A phenylalanine on one helix of the target, a DUF4325 domain-containing protein from Pseudomonadota, offers its broad ring to the CDR3 loop of a nanobody binder.

Target sequence: MVVKVMDHVRTASSYEDGDVIFRLILPPVMEGQRVEVDFTGITSVPSAFVNAAFVRLLEQVSLERAREVLTFVQSTRQINELIRSRFEFVEQEKKRLAGV

Starting binder: QVQLVESGGGLVQAGGSLRLSCAASGSISGLYIPGWYRQAPGKERELVAAIFFAGETNYADSVKGRFTISRDNAKNTVYLQMNSLKPEDTAVYYCNFYVFDLKSEPLEVQEYWGKGTPVTVSS

Predicted starting complex, target first:
Amino acid sequence: MVVKVMDHVRTASSYEDGDVIFRLILPPVMEGQRVEVDFTGITSVPSAFVNAAFVRLLEQVSLERAREVLTFVQSTRQINELIRSRFEFVEQEKKRLAGV
Amino acid sequence: QVQLVESGGGLVQAGGSLRLSCAASGSISGLYIPGWYRQAPGKERELVAAIFFAGETNYADSVKGRFTISRDNAKNTVYLQMNSLKPEDTAVYYCNFYVFDLKSEPLEVQEYWGKGTPVTVSS
């Protein structure tokens, strides 16, 4: 499944834009279907977009499952690093609570 | 703003059961880790159980096999089923919601605590 972000939102600049993407990708991600997210035309995104679109998936699936099925294409270093850092933040906090 | 309301504590004989509930009021982002802690007199507060987003659970060794944590996301409520209770389970039980604020910049966390519900297990 391929989701081109700009086919569904005018910008990728808010939590609400991220929610649109989340609703498209959640069902296939939960079923273990591969999902390609295409950032053509977008150079940067705020954390609120990443939180809404991708971090929120962790409510339903493990990080391991999300990493297995999600691919980010036509992306930038800044977008990729932001996505990685948000997932890492959540996992670090989860491990801290589990390892006390 | 989130407020936590605990219920279900009380006095029970050893071998008995109790079910604790903790409901969160207010708006929650949907990504949170609820859990139960307990503190006995003269001791440090300790984690009893936590239930993570995808249903993964973590229990203190002392309660494994006897206690079961569960969650109802529609009601923003976490439960602790306590079976085969022992006098050493006597404590004030606190619920905790560790909430990831998805609307924040960057991604911020808010931690909420209940007021505690006393549990006494008599021999």

That residue is Phe89, and the site around it mixes nonpolar side chains with charged ones such as Glu59 and Lys94. All structures here are modelled, and the effects on binding are estimates that no experiment has tested.

In round 1, what do Y98K, L102M and S104I do? The binder's Tyr98 hydrogen-bonds to target Glu93 and Arg96, Leu102 lies against target Tyr15, Asn51 and Arg56, and Ser104's backbone bonds to Asn51.

Prediction: The design ranks far worse than the start, which remains the running best. Lys98 and Ile104 lose those hydrogen bonds, and Met102 trades Tyr15 and Arg56 for target Val55. Any of these losses could contribute.

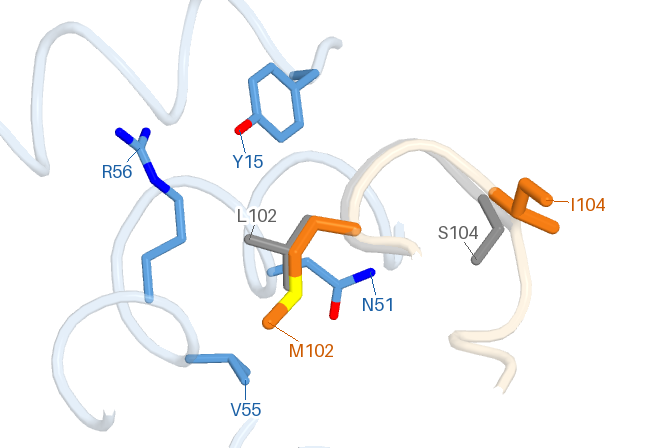
L102M and S104I, old side chains gray and new ones orange, with target Tyr15, Asn51, Val55 and Arg56 in blue. Here and below, any dashes link polar atoms that lie close in one sampled model; a bond that most other predictions lack is treated as absent in the text.

What about A54R, Y98H and K103R? The binder's Ala54 grazes target Val61 and Ser62, Tyr98 bonds to target Glu93 and Arg96, and Lys103 rests on target Tyr15.

Prediction: Predicted affinity rises, and all three replacements enter the running best. Arg54 hydrogen-bonds to the target backbone at Leu58 and Val61, His98 keeps the tyrosine's bonds, and Arg103 adds a salt bridge to target Glu16. The arginines' reach may explain the gain, though neither is tested alone.

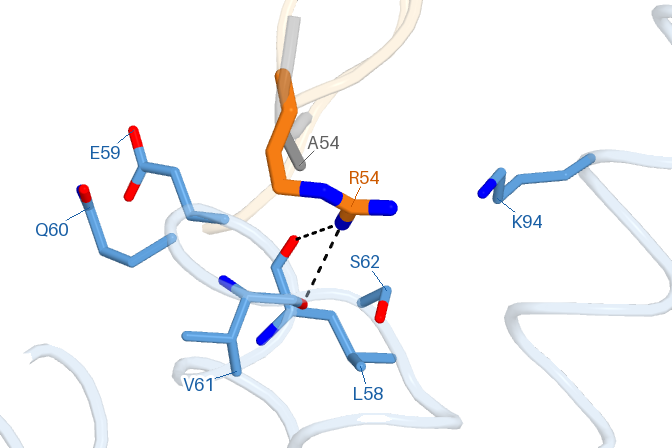
A54R with target Leu58, Val61 and Ser62.

Does F52Y matter, adding a hydroxyl to a binder ring that touches target Lys94, Leu97 and Ala98?

Prediction: It ranks about the same and is not kept. Tyr52 bonds to the Lys94 backbone, but binder Asn58 loses its bond to the Leu97 backbone, perhaps an even trade.

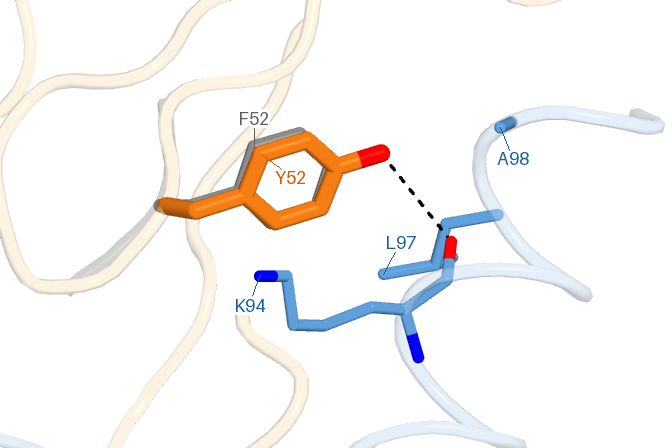
F52Y beside target Lys94, Leu97 and Ala98.

How does F100Q fare, where the binder's Phe100 sits against target Phe89, Val90 and Glu93?

Prediction: Predicted affinity falls sharply. Gln100 reaches the same residues, but a polar amide probably covers the nonpolar patch less well than a ring. Binder Phe53 and Leu102 also lose some packing.

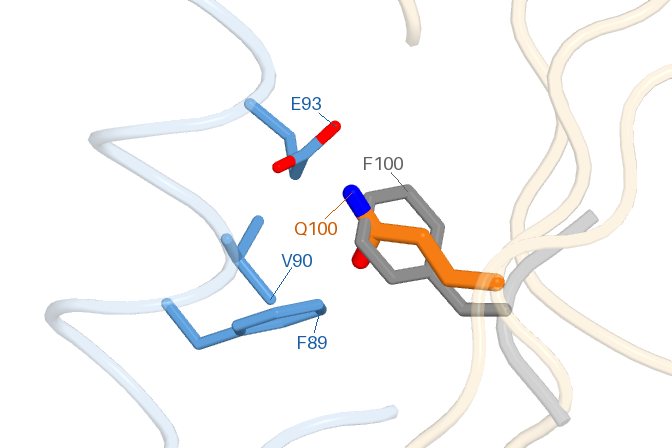
F100Q against target Phe89, Val90 and Glu93.

What follows from I33Y, R54L and L107R? The binder's Ile33 touches target Lys94 and Leu97, Arg54 bonds to the target backbone, and Leu107 meets target Ser47, Asn51 and Phe89.

Prediction: The trio underperforms badly in silico. Tyr33 keeps its neighbours, but leucine's side chain cannot make arginine's hydrogen bonds, and Arg107 only skims target Arg86 and Phe89. Both losses plausibly count.

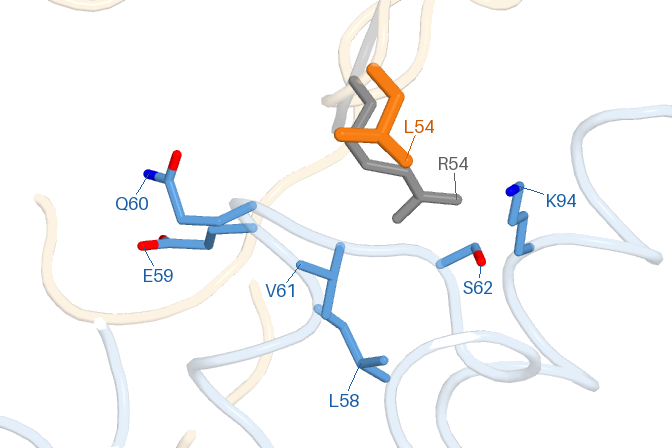
R54L near target Leu58, Gln60, Val61 and Ser62.

What happens with F53K, D101E and L102Q? The binder's Phe53 contacts target Leu58, Val90 and Lys94, Asp101 brushes target Asn51, and Leu102 touches target Tyr15, Asn51 and Arg56.

Prediction: This design is predicted to bind far worse. Lys53 shifts to target Glu59 and Gln60, Glu101 finds no lasting partner, and Gln102 leaves Tyr15. Lost nonpolar packing is a likely cause.

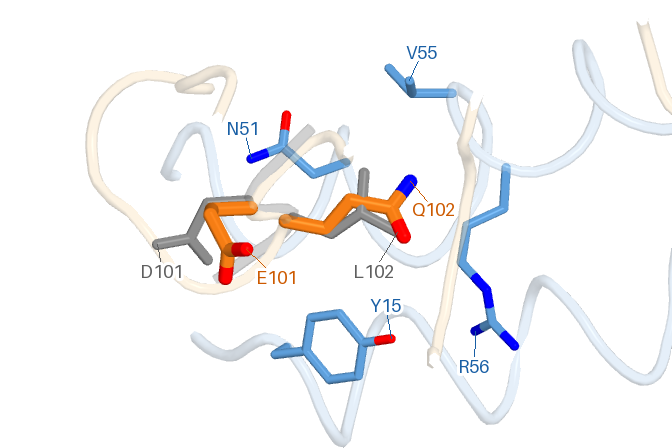
L102Q and D101E with target Tyr15, Asn51 and Arg56.

And F53Y, N58Q and E111L? The binder's Phe53 lies on target Leu58, Val90 and Lys94, Asn58 bonds to the backbone of target Leu97, and Glu111 pairs with target Arg96 near Glu93.

Prediction: The combination ranks worse. Tyr53 exchanges Lys94 for target Glu59, Gln58 bonds to the backbone of target Ala98 instead, and Leu111 gives up the salt bridge. Their effects cannot be separated.

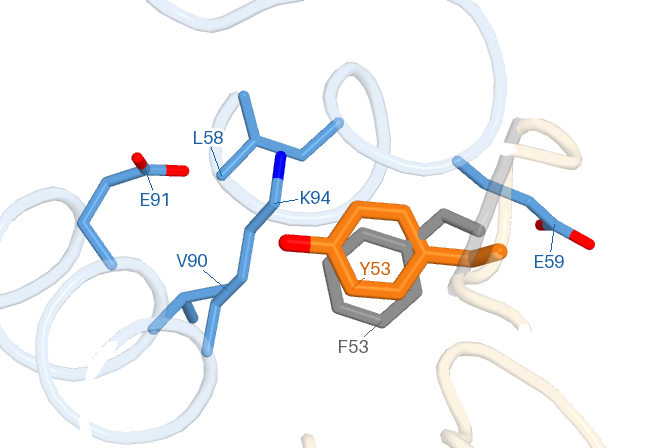
F53Y among target Leu58, Glu59, Val90 and Lys94.

What does L31D do, given that the binder's Leu31 touches target Glu59 and Val90?

Prediction: It is predicted to be very harmful. Asp31 loses Val90 and puts a negative charge beside Glu59, while binder Phe53 slips off target Leu58 and Val90. Repulsion may add to the cost of lost packing.

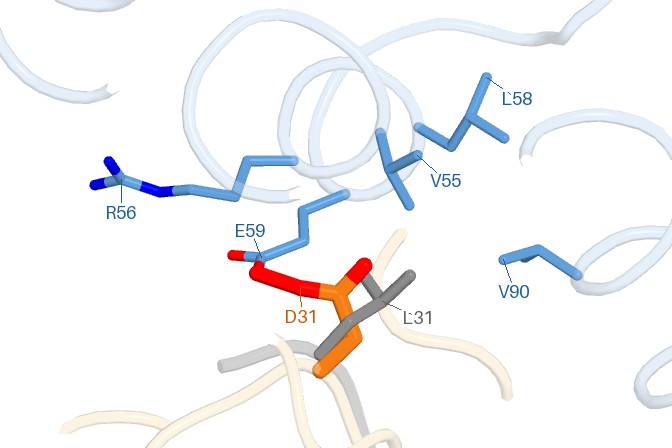
L31D with target Leu58, Glu59 and Val90.

How do L31K, R103V and L107Y fare together? The binder's Leu31 meets target Glu59 and Val90, Arg103 engages target Tyr15 and Glu16, and Leu107 rests on target Asn51 and Phe89.

Prediction: They rank far worse. The modelling cannot place this binder reliably, so there are no contacts to explain the result.

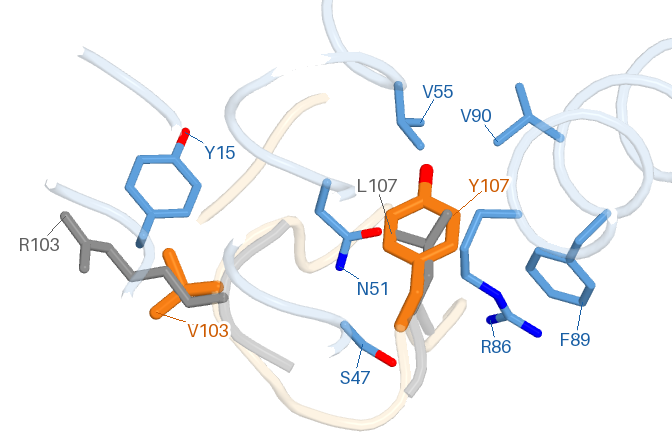
L107Y and R103V with target Tyr15, Asn51 and Phe89.

What of F53Y, P106Q and E108R? The binder's Phe53 touches target Leu58, Val90 and Lys94, while Pro106 grazes target Ser47 and Arg86, and Glu108 target Phe89.

Prediction: Predicted affinity falls. Tyr53 again swaps Lys94 for target Glu59, and the other two stay peripheral. Binder Ser104 and Glu105 lose bonds to target Asn51 and Ala48, so removing the proline may reshape the loop.

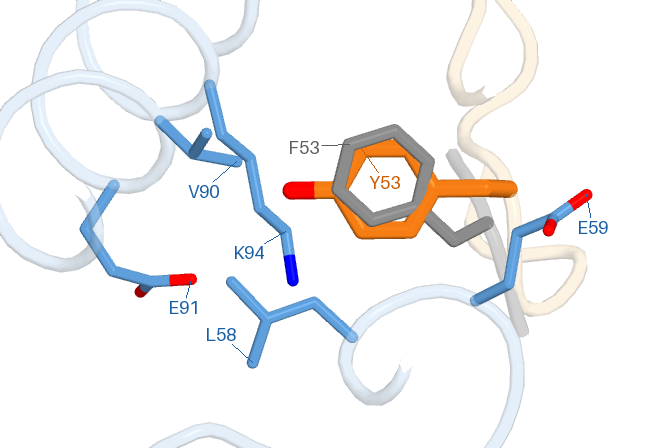
F53Y beside target Leu58, Glu59 and Val90.

What if F53Y comes with F100K and R103K? The binder's Phe53 and Phe100 share target Val90, and Arg103 pairs with target Glu16.

Prediction: The design underperforms heavily in silico. No dependable arrangement of the complex emerges, although a cost for losing the Phe100 ring would agree with F100Q.

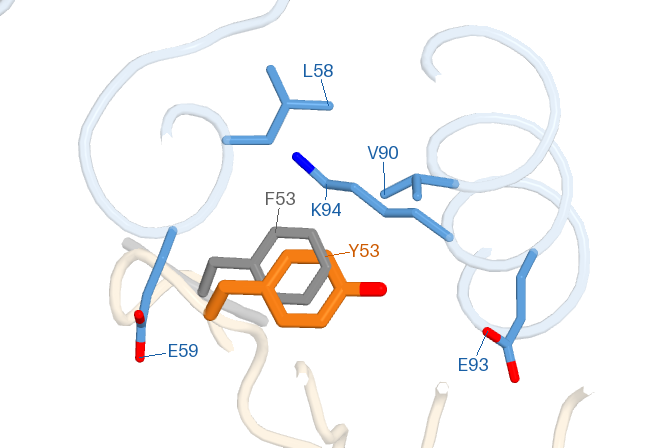
F53Y with target Leu58, Val90 and Glu93.

What does L31K do alone, putting a positive charge where the binder's leucine meets target Glu59 and Val90?

Prediction: Predicted affinity falls steeply. Lys31 forms a salt bridge with Glu59 but loses Val90. Since both charges fare badly here, leucine's nonpolar packing is probably what this position needs.

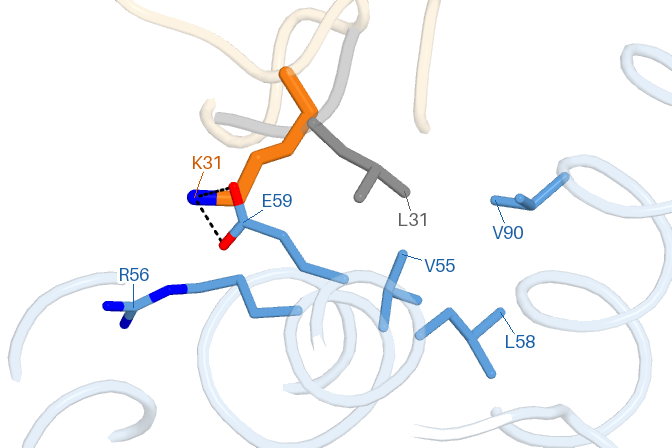
L31K near target Glu59 and Val90.

Where do R103P, S104V and L107I lead? The binder's Arg103 pairs with target Glu16, and the backbones of Ser104 and Leu107 bond to target Asn51 and Ser47, respectively.

Prediction: The result ranks far worse. Pro103 still touches target Tyr15 and Ile107 target Phe89, but the salt bridge and those backbone bonds disappear, which may loosen the loop's hold.

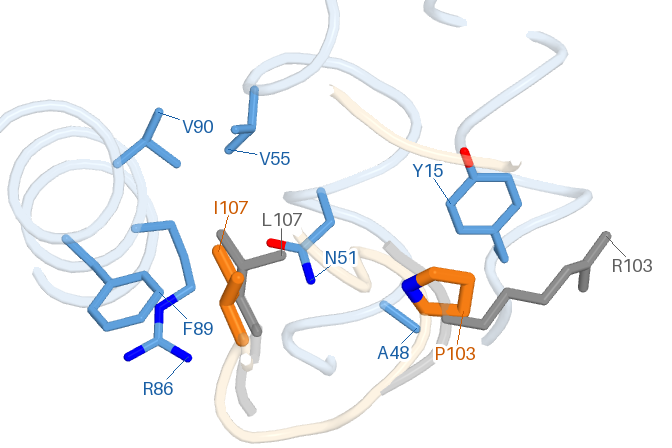
L107I and R103P with target Tyr15, Asn51 and Phe89.

And L107I by itself, where the binder's Leu107 bonds through its backbone to target Ser47 and lies against Asn51 and Phe89?

Prediction: It is predicted to bind worse. Ile107 adds contact with target Val55 and Arg86 but loses the Ser47 bond. Branching closer to the backbone may suit this loop less well.

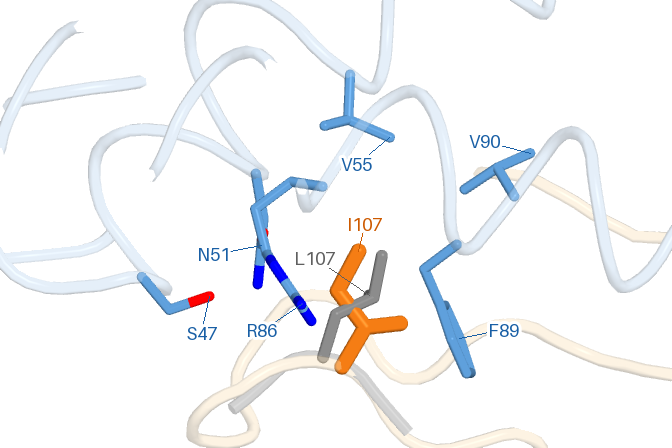
L107I among target Ser47, Asn51, Arg86 and Phe89.

What comes of F52D, which puts a small acid in place of the binder ring touching target Lys94, Leu97 and Ala98?

Prediction: It outperforms the running best in silico and is carried forward. Asp52 forms a salt bridge with Lys94 and touches target Val100, while binder Ala50 and Glu56 settle against target Ala98 and Val100. Charge pairing probably helps, as the uncharged tyrosine brings no gain.

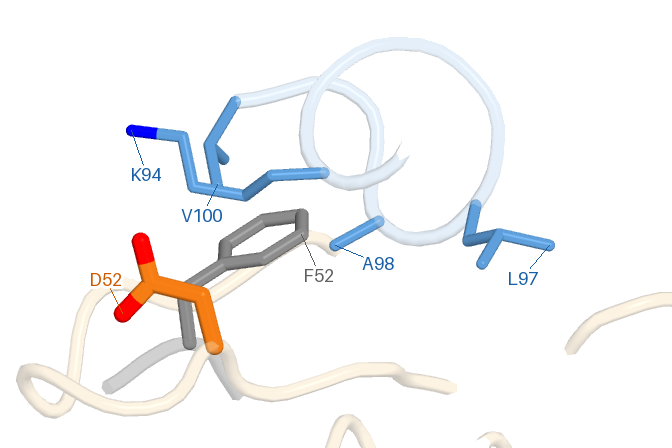
F52D with target Lys94, Leu97, Ala98 and Val100.

How do I33L, D52F and E105P compare? The binder's Ile33 touches target Lys94 and Leu97, Asp52 pairs with that lysine, and Glu105 bonds to the target backbone at Ser47 and Ala48.

Prediction: They rank far worse. Leu33 keeps its partners, Phe52 forfeits the salt bridge, and Pro105 only brushes Ser47. Undoing F52D probably accounts for part of the drop, and the lost glutamate bonds may add to it.

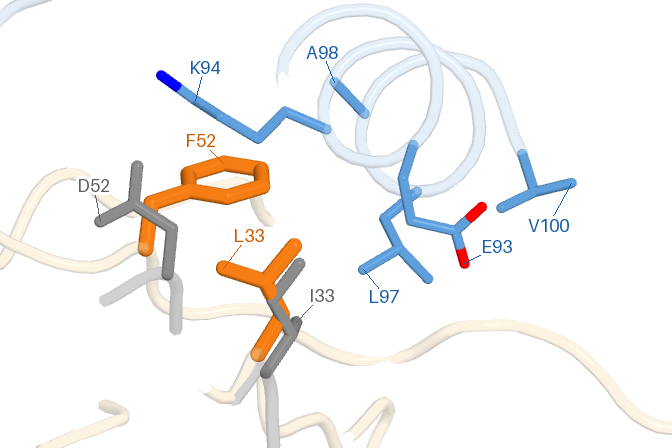
I33L and D52F near target Lys94, Leu97 and Ala98.

What if D52F and E105P come with P106G? The binder's Asp52 pairs with target Lys94, Glu105 bonds to target Ser47 and Ala48, and Pro106 skims target Ser47 and Arg86.

Prediction: The set is predicted to be harmful. The same salt bridge and hydrogen bonds vanish, and Gly106 hardly engages the target, so it seems to offer no substitute.

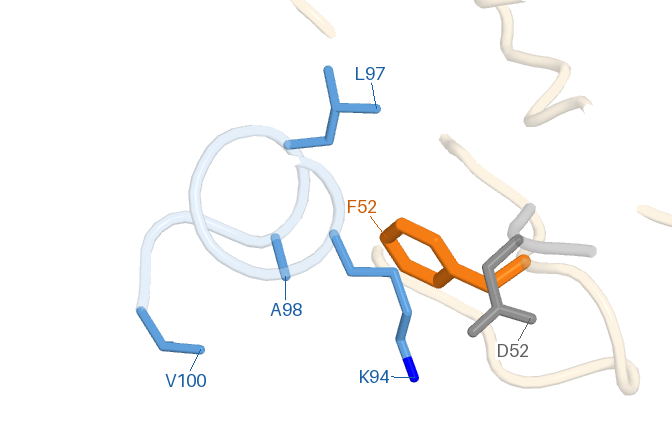
D52F beside target Lys94, Leu97 and Ala98.

What do F53G, E56D and V109I bring? The binder's Phe53 covers target Leu58, Val90 and Lys94, Glu56 touches target Val100, and Val109 target Phe89.

Prediction: Predicted affinity falls. Gly53 and Asp56 make only glancing contact, and Ile109 moves to target Glu93 and Leu97. A new salt bridge from binder Arg71 to target Glu59 apparently does not repay the lost packing.

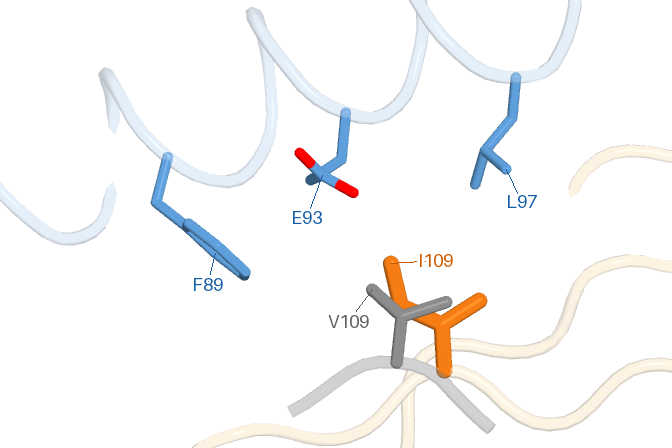
V109I with target Phe89, Glu93 and Leu97.

The best design overall carries F52D, A54R, Y98H and K103R, and ranks better than the start with a confidently modelled interface: QVQLVESGGGLVQAGGSLRLSCAASGSISGLYIPGWYRQAPGKERELVAAIDFRGETNYADSVKGRFTISRDNAKNTVYLQMNSLKPEDTAVYYCNFHVFDLRSEPLEVQEYWGKGTPVTVSS

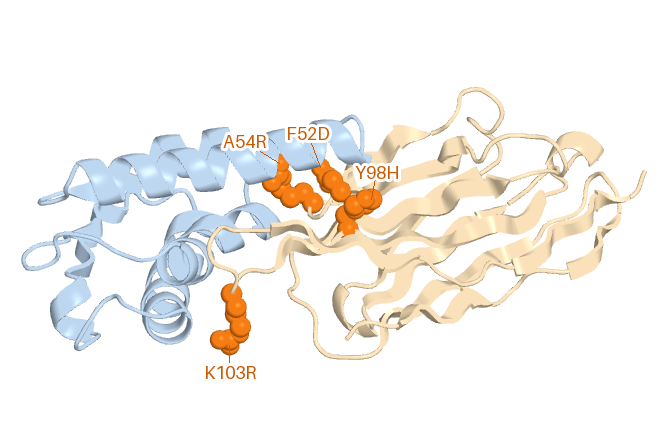
The final complex, target pale blue and binder pale orange, with side chains that differ from the start as orange spheres.

The predictions favor a binder with a nonpolar centre: Leu31, Phe53 and Phe100 around target Val90, with Phe100, Leu107 and Val109 on target Phe89. Single replacements support Leu31, Phe100 and Leu107 most directly. Around that centre they favor matched polar partners, most clearly Asp52 facing target Lys94. Evidence from combined replacements also points to Arg54 and Glu105 bonding to the target backbone, Arg103 pairing with target Glu16, and Leu102 lying on target Tyr15.

They disfavor either charge at binder position 31, a polar side chain at 100, isoleucine at 107 and, less certainly, replacing Phe53 or putting proline at 103 or 105. A new salt bridge is expected to help at position 52 but not at 31, where it comes at the expense of packing on target Val90.